# A nanobody against phosphoribosyl-ATP pyrophosphatase

The surface this nanobody covered on phosphoribosyl-ATP pyrophosphatase, from Bacillota, consisted of a short loop and neighbouring helices, rich in acidic side chains and dotted with tyrosines and basic residues. All the structures and binding outcomes here were computed, and none was measured.

Target sequence: MNEFEQLYQTVLERKEHPEEGSYTSYLYEKGLEKILKKVGEENTEVIIAALSQKNEDLINELGDLFYHLFVLMVEKGVTLSEVQEELARRSQKKHNLKAERKPITNY

Starting nanobody: QVQLQESGGGTVQPGGSLKLSCSAAPEYSSRLRSMGWFRQAPGQEREFVAGILLKYGFIYYADSVKGRFTISRDNAMNAVYLQMNSVKAEDTAVYYCAASDWILDLNKLIDWDYWGQGTQVTVSS

Backbone model:
């Protein structure tokens, strides 16, 4: 299981088992509008980091964005598998279009 | 390694007030995600007091201090404060500043990576 799958499972488990002192549980308690606000804010921070900060900062902001996107997905009932299946569908179309070509012969 | 500096401990009368502070060296402050306070009375396990997620502003208090203690941060960064009001004899303990690169569950002791040396708070009449 890769780190994105682990993060999604952690976020999902906190929806199932709310806990005081948990920021993730706090987001679910506040609801969709709060979660969407955080997604927008983190996306803005990614843009700022890409334009004017170091790649370490960009990596941190991307991590924050992915985390809040996964909270949004759980809130809306969208699974990580559903998103992965759509991406795989797009990738398989690209692979099916490849064909072997003969070398061009010149004189 | 993060270096944490605590200050503000001392003796205070029951019902009085005391303010603790904790700072991290500037080179670490952009990487820290959370800061908080724990305490340990003689013969007791270390217990959570208050914590804050620095970027998100999420704050959580232990039930025993809720309404009496306030955690806050300096807008210029690098410092977190614990304002202790209406103190009780039960608040007598060594208070530890703690910090972490990433915590979403503030009340879990095992998740805090960096610790200060502690500052003594004594509530006596």
């Amino acid at each position: 299981m890769n780190e994105f799958e682990q993060l999604y499972q952690t976020v999902l488990e906190r929806k199932e088992h709310p806990e005081e002192g948990s920021y993730t549980s706090y987001l679910y308690e506040k609801g969709l509008e709060k979660i969407l606000k955080k997604v927008g804010e983190e996306n803005t921070e990614v843009i700022i980091a890409a334009l004017s900060q170091k790649n370490e900062d960009l990596i941190n902001e991307l991590g924050d964005l992915f985390y809040h996107l996964f909270v949004l997905m759980v809130e809306k009932g969208v699974t990580l598998s559903e998103v992965q299946e759509e991406l795989a569908r797009r990738s398989q179309k690209k692979h099916n279009l490849k064909a072997e070509r003969k070398p061009i012969t010149n004189y | 390694q993060v270096q944490l500096q605590e200050s503000g401990g001392g003796t205070v009368q029951p019902g009085g007030s005391l303010k603790l502070s904790c700072s991290a060296a500037p080179e670490y402050s952009s990487r820290l995600r959370s800061m908080g306070w724990f305490r340990q009375a003689p013969g007791q396990e270390r217990e959570f007091v208050a914590g804050i997620l620095l970027k998100y502003g999420f704050i959580y208090y232990a039930d025993s201090v809720k309404g009496r203690f306030t955690i806050s941060r300096d807008n210029a960064m690098n410092a977190v404060y614990l304002q202790m009001n209406s103190v009780k004899a039960e608040d007598t303990a060594v208070y530890y500043c703690a910090a972490s690169d990433w915590i979403l569950d503030l009340n879990k002791l095992i998740d805090w990576d960096y610790w200060g040396q502690g500052t003594q708070v004594t509530v006596s009449s």

Residues were numbered sequentially along each chain, without an antibody scheme. Each mutant was made from the best design so far, which we will call the template, and compared with it.

## CDR2, CDR3 and the surface around target Y23

We began with F58L in CDR2, where the phenylalanine lay against target G21, S22, Y23 and Y26. The modelled interaction got weaker. Leucine still reached the tyrosines but lost G21 and S22, suggesting that a broad, flat ring covered this patch better.

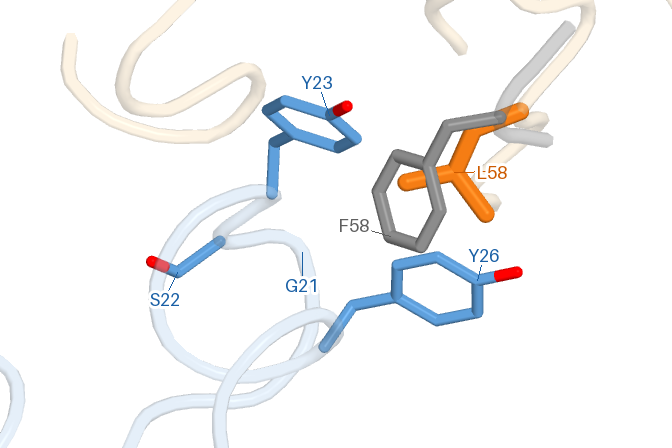
F58L beside target G21, S22, Y23 and Y26, with the old side chain gray, the new one orange and target residues blue. In every panel, a dashed line is a polar contact in that particular model; the discussion ignores those that don't recur across predictions.

In CDR3, W102H replaced a tryptophan that only grazed target D64. The predicted interaction held level, and the template stayed. Histidine made no lasting contact, so there had probably been little to lose in this pose.

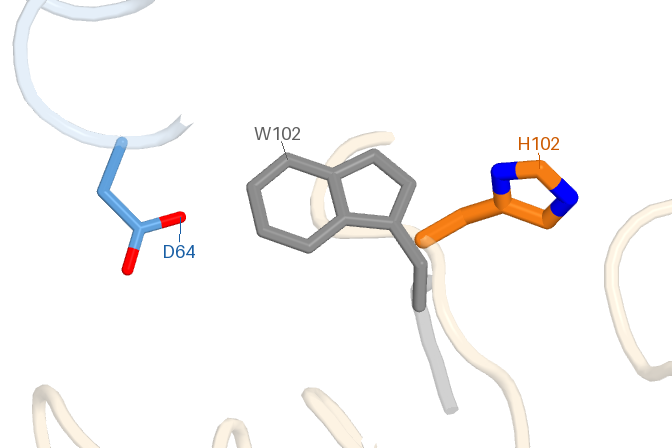
W102H with target D64.

The next mutant combined S34T, Y56D and I103P. Of the old residues, only Y56 steadily engaged the target, resting on Y23 and H68 and hydrogen-bonding to D64. Modelled strength was about the same, and none of the replacements was kept. The new D56 stayed against target Y23 and formed a salt bridge with K34, while P103 brushed target Y23 and Y67 and T34 made no steady contact. Gains and losses may have cancelled.

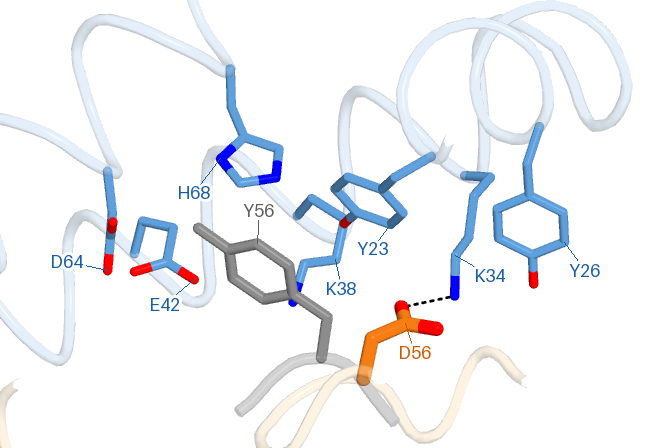
Y56D among target Y23, K34, D64 and H68.

Y56Q, F58H and L106Y together altered that same tyrosine, the ring over target G21 to Y26, and a leucine whose backbone hydrogen-bonded to that of target G21. This gave a weaker modelled interaction. Q56 kept target Y23 and hydrogen-bonded to E42, but H58 lost G21 and S22, and Y106 lost the backbone bond. A looser hold on the target loop was a plausible cause, though no single replacement could be blamed.

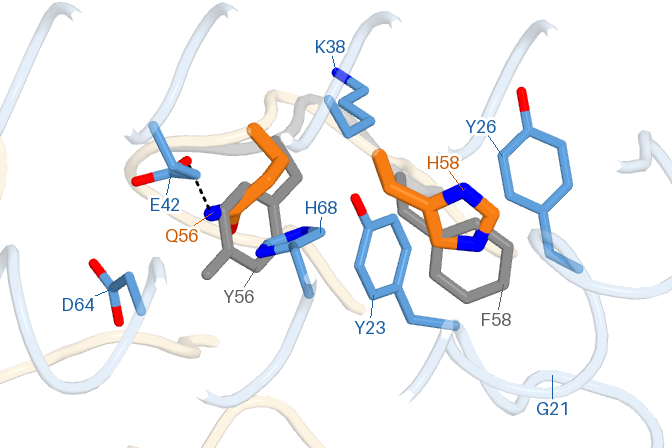
Y56Q and F58H with target G21, Y23, Y26, E42 and D64.

F58Y added a hydroxyl to the ring lying on target G21, S22, Y23 and Y26. The computed interaction hardly moved, so phenylalanine remained. Tyrosine preserved all those contacts, consistent with the six-membered aromatic ring being what mattered.

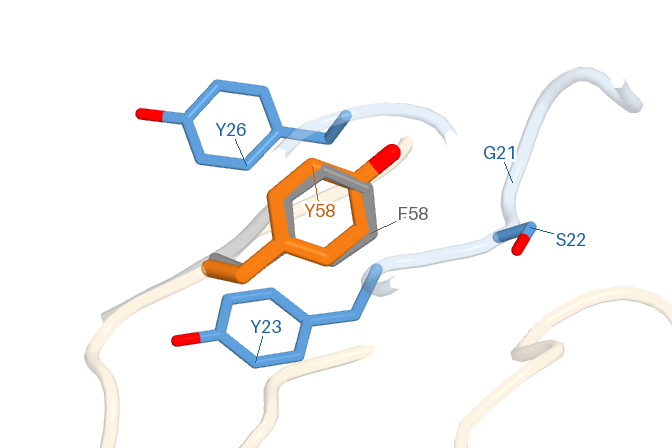
F58Y against target G21, S22, Y23 and Y26.

Then came L53K, L106V and N107T. L53 had rested on target Y23, while L106 and N107 hydrogen-bonded to the backbone of target G21 and E20, respectively. The modelled interaction became far weaker. The nanobody could not be placed reliably, leaving no new contacts to read. Burying a lysine's charge may have been costly, but the CDR3 replacements could also have disturbed the hold on the loop.

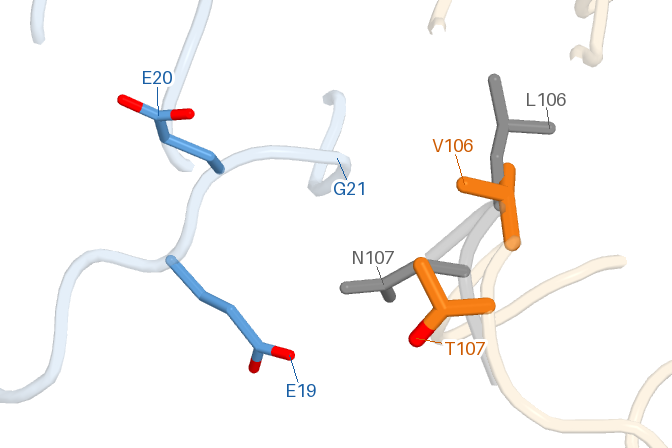
N107T and L106V, laid onto the template's pose, near target E19, E20 and G21.

## The charged contacts and the target loop

R33S, K55E and D105N all changed charged residues. R33 had formed a salt bridge with target D64, K55 with E42, E61 and D64, and D105 with R14, besides hydrogen-bonding to S22. The interaction weakened in the model. S33 lost contact, E55 faced the like charge of target E61, and N105 gave up R14 while hydrogen-bonding to E19. The acidic cluster probably favored positive partners, although this mutant did not separate the effects.

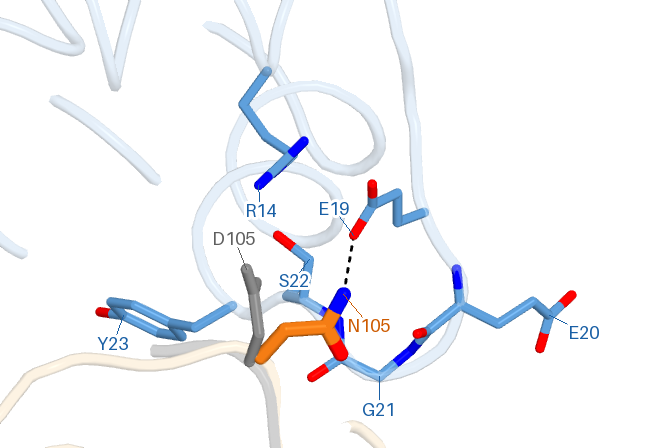
D105N near target R14, E19 and S22.

With F58S, a small polar group replaced the ring covering target G21, S22, Y23 and Y26. The predicted interaction was much weaker, with no dependable pose. Because the replacement stood alone, it pointed to position 58 as an anchor: tyrosine could stand in, leucine did less well, and serine presumably offered too little surface.

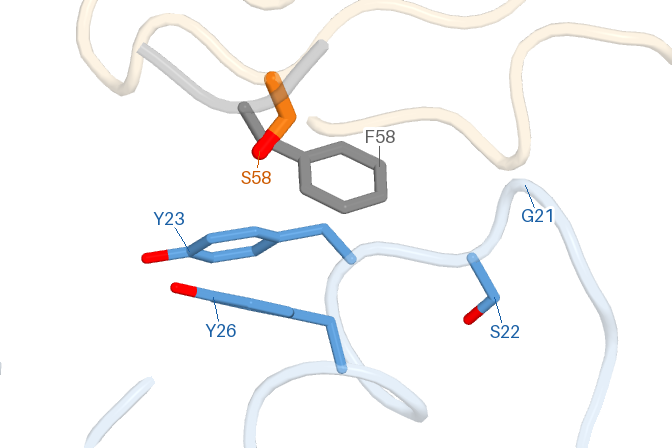
F58S with target G21, S22, Y23 and Y26.

In CDR1, R31Y exchanged an arginine that just skimmed target E56 and N60. Modelled strength was essentially unchanged, and the starting design remained the template. Tyrosine found no steady partner, so this position seemed peripheral.

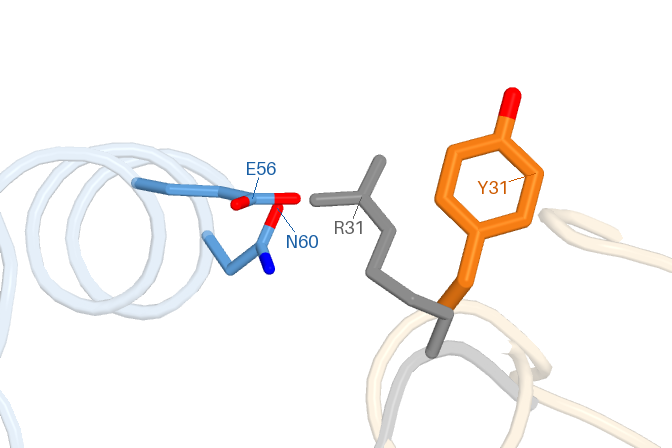
R31Y near target E56 and N60.

## The target helices and the edge of the loop

Another mutant brought together Y56D, L104F and W112Y. Y56 had contacted target Y23, H68 and D64, L104 had lightly touched G21, S22 and Y23, and W112 had no steady partner. The modelled interaction got stronger, and all three replacements entered the template. D56 lay against target Y23, hydrogen-bonded to it and formed a salt bridge with K38. F104 settled against target L7, T10 and Y67 and made a backbone-to-backbone hydrogen bond with Y23, while Y112 stayed out of contact. Since Y56D had earlier appeared in a neutral combination, the added nonpolar packing of F104 was an attractive explanation, but this mutant could not assign the credit.

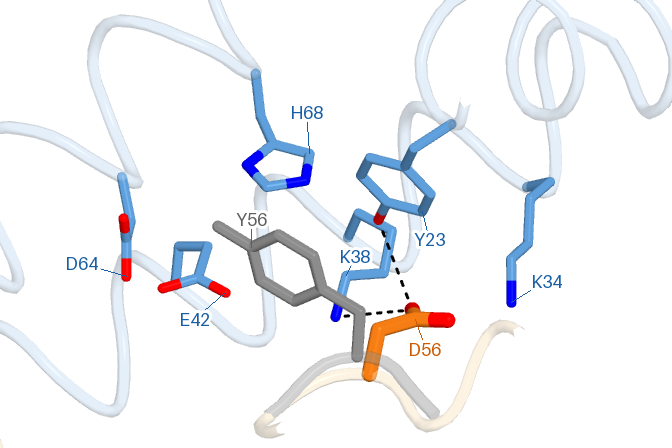
Y56D with target Y23, K34, K38, D64 and H68.

On this template, D105T removed a carboxylate that paired with target R14 but also sat near the like charge of E19. The computed interaction was no stronger or weaker to speak of, and aspartate stayed. Threonine rested on target S22, while binder F104 shifted from target L7 and T10 toward Y23. Losing an attraction and a repulsion together may have evened out.

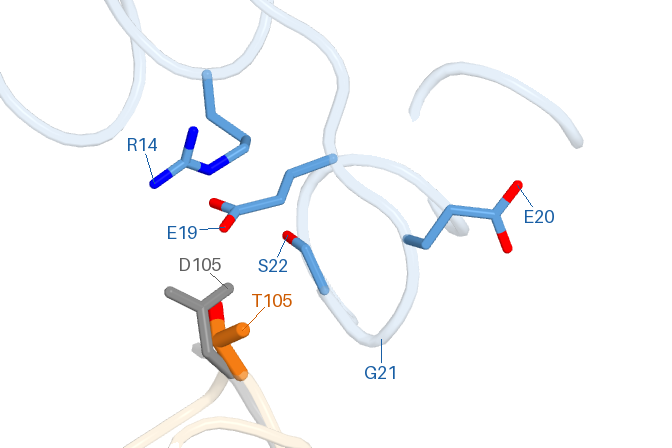
D105T beside target R14, E19 and S22.

Y60F took the hydroxyl from a CDR2 tyrosine that lay on target E20 and G21 and hydrogen-bonded to E20. The prediction stayed about level, so Y60 was retained. Phenylalanine kept the packing without the hydrogen bond, which apparently added little, perhaps because water could serve the glutamate equally well.

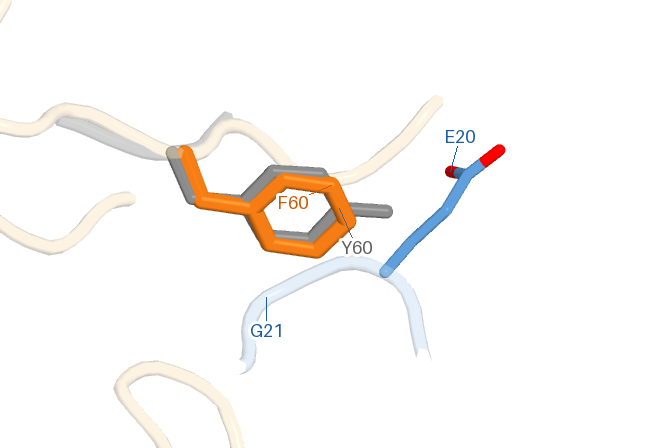
Y60F with target E20 and G21.

R33Q neutralized an arginine that pressed against target D64, formed a salt bridge with it and hydrogen-bonded to the backbone of N60. A weaker modelled interaction followed. Glutamine made only glancing contact with D64, suggesting that this acidic site called for arginine's charge and reach, and that polarity alone was insufficient.

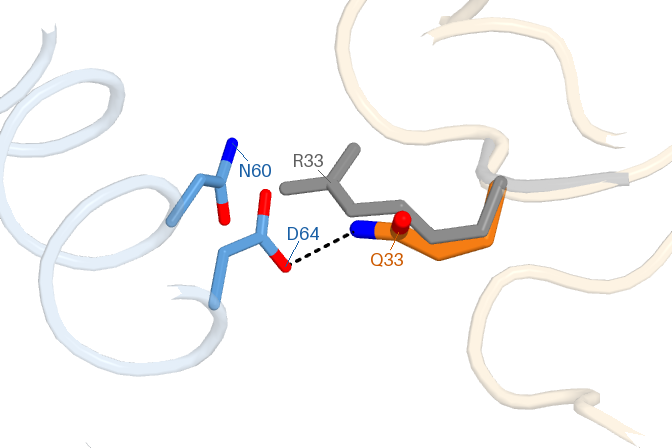
R33Q near target N60 and D64.

## Around target Y23 and Y67

L53T put a smaller, branched residue in place of the leucine lying on target Y23. The interaction strengthened in the model, and T53 joined the template. Threonine kept the Y23 contact. Elsewhere, binder W102 now rested on target Y67, although binder D56 came near the like charge of target E41. The smaller side chain may have let its neighbours settle, since its own contacts did not explain the gain.

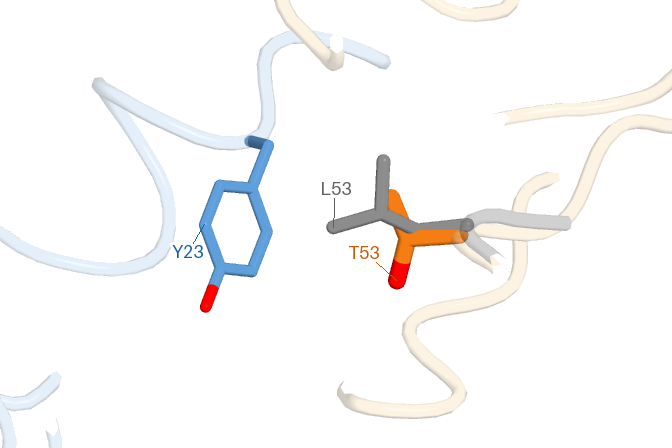
L53T beside target Y23.

S30I, F58S and D105N came as a set. S30 had hydrogen-bonded to target D57, F58 had covered S22, Y23 and Y26, and D105 had paired with R14. The modelled interaction turned far weaker, and no trustworthy pose emerged. F58S had done as much by itself earlier, making loss of the ring the likeliest cause, without clearing the other replacements.

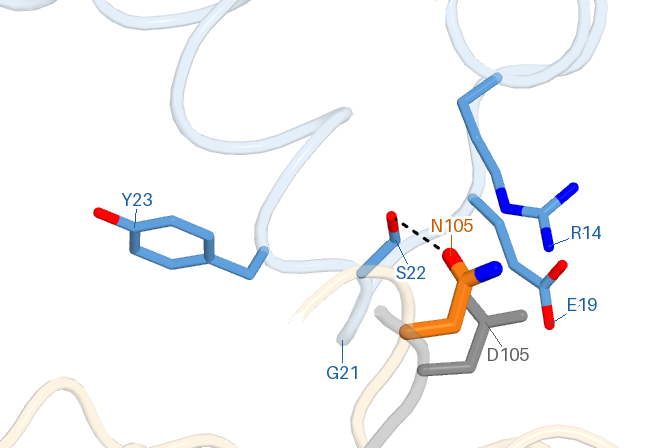
D105N with target R14, E19, G21, S22 and Y23.

I103P, now on its own, replaced an isoleucine that touched target Y23 and Y67. The result was a stronger modelled interaction, and proline was carried forward. It kept only the Y23 contact, so extra packing was not an evident explanation. Proline restricts the backbone and may have steadied CDR3 in a suitable shape. Its earlier appearance in a neutral combination suggested that the benefit depended on the surrounding residues.

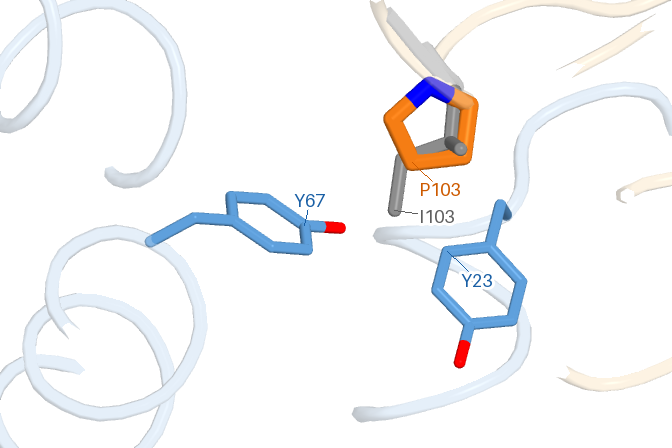
I103P with target Y23 and Y67.

F104A trimmed a residue whose ring lay on target T10 and Y67 and whose backbone hydrogen-bonded to that of Y23. The predicted interaction weakened, so phenylalanine stayed. Alanine lost both the packing and the bond, and merely brushed target G21, S22 and Y23, as the original leucine had. The ring therefore seemed both to supply nonpolar contact and to position the backbone.

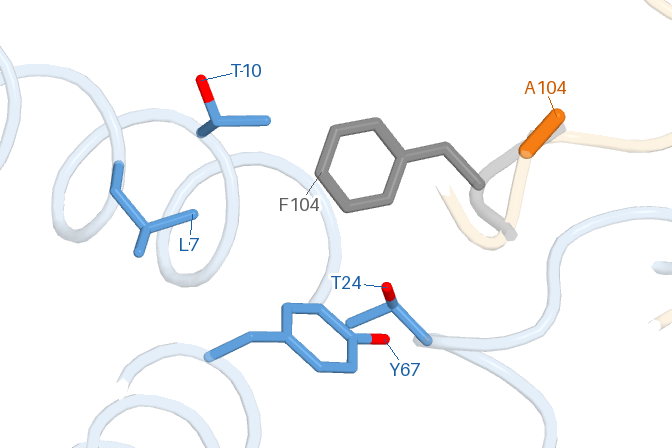
F104A near target L7, T10, T24 and Y67.

## The interface as a whole

The best design carried L53T, Y56D, I103P, L104F and W112Y. Its modelled interaction was far stronger than that of the starting nanobody, and its interface was predicted with confidence.

Final nanobody: QVQLQESGGGTVQPGGSLKLSCSAAPEYSSRLRSMGWFRQAPGQEREFVAGITLKDGFIYYADSVKGRFTISRDNAMNAVYLQMNSVKAEDTAVYYCAASDWPFDLNKLIDYDYWGQGTQVTVSS

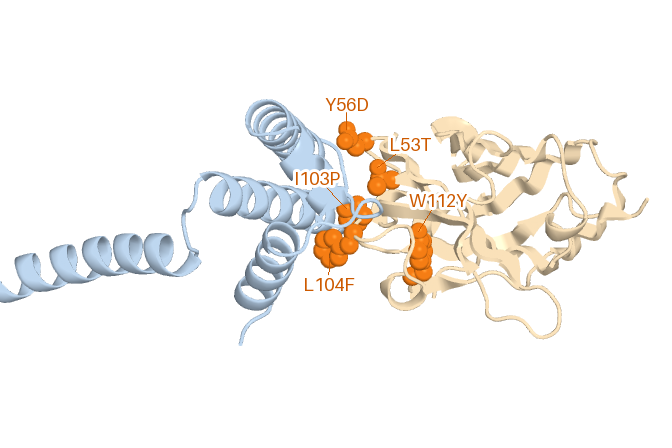
The whole final complex, with the target pale blue, the binder pale orange and side chains that differ from the start as orange spheres.

So what did this target want from a binder? The predictions favored aromatic anchors: phenylalanine or tyrosine at binder position 58, over target S22, Y23 and Y26, and phenylalanine at 104, against target T10 and Y67. They also favored positive side chains facing target E42, E61 and D64, namely binder R33 and probably K55, which was only replaced in combination.

Around target Y23, the preferred binder residues were a small threonine at 53 and, in the later template, proline at 103. Aspartate at 56 paired with target K34 and K38, though its own contribution was never isolated. The backbones of binder F104 and L106 hydrogen-bonded to those of target Y23 and G21. There was more latitude at binder positions 31, 60 and 105, where the single replacements tried made little difference.

The predictions argued against swapping the rings at 58 and 104 for smaller side chains, and against neutralizing R33. With less certainty, because these replacements came in groups, they also disfavored an acid at 55, a lysine at 53, and changes at 106 and 107 beside the target loop.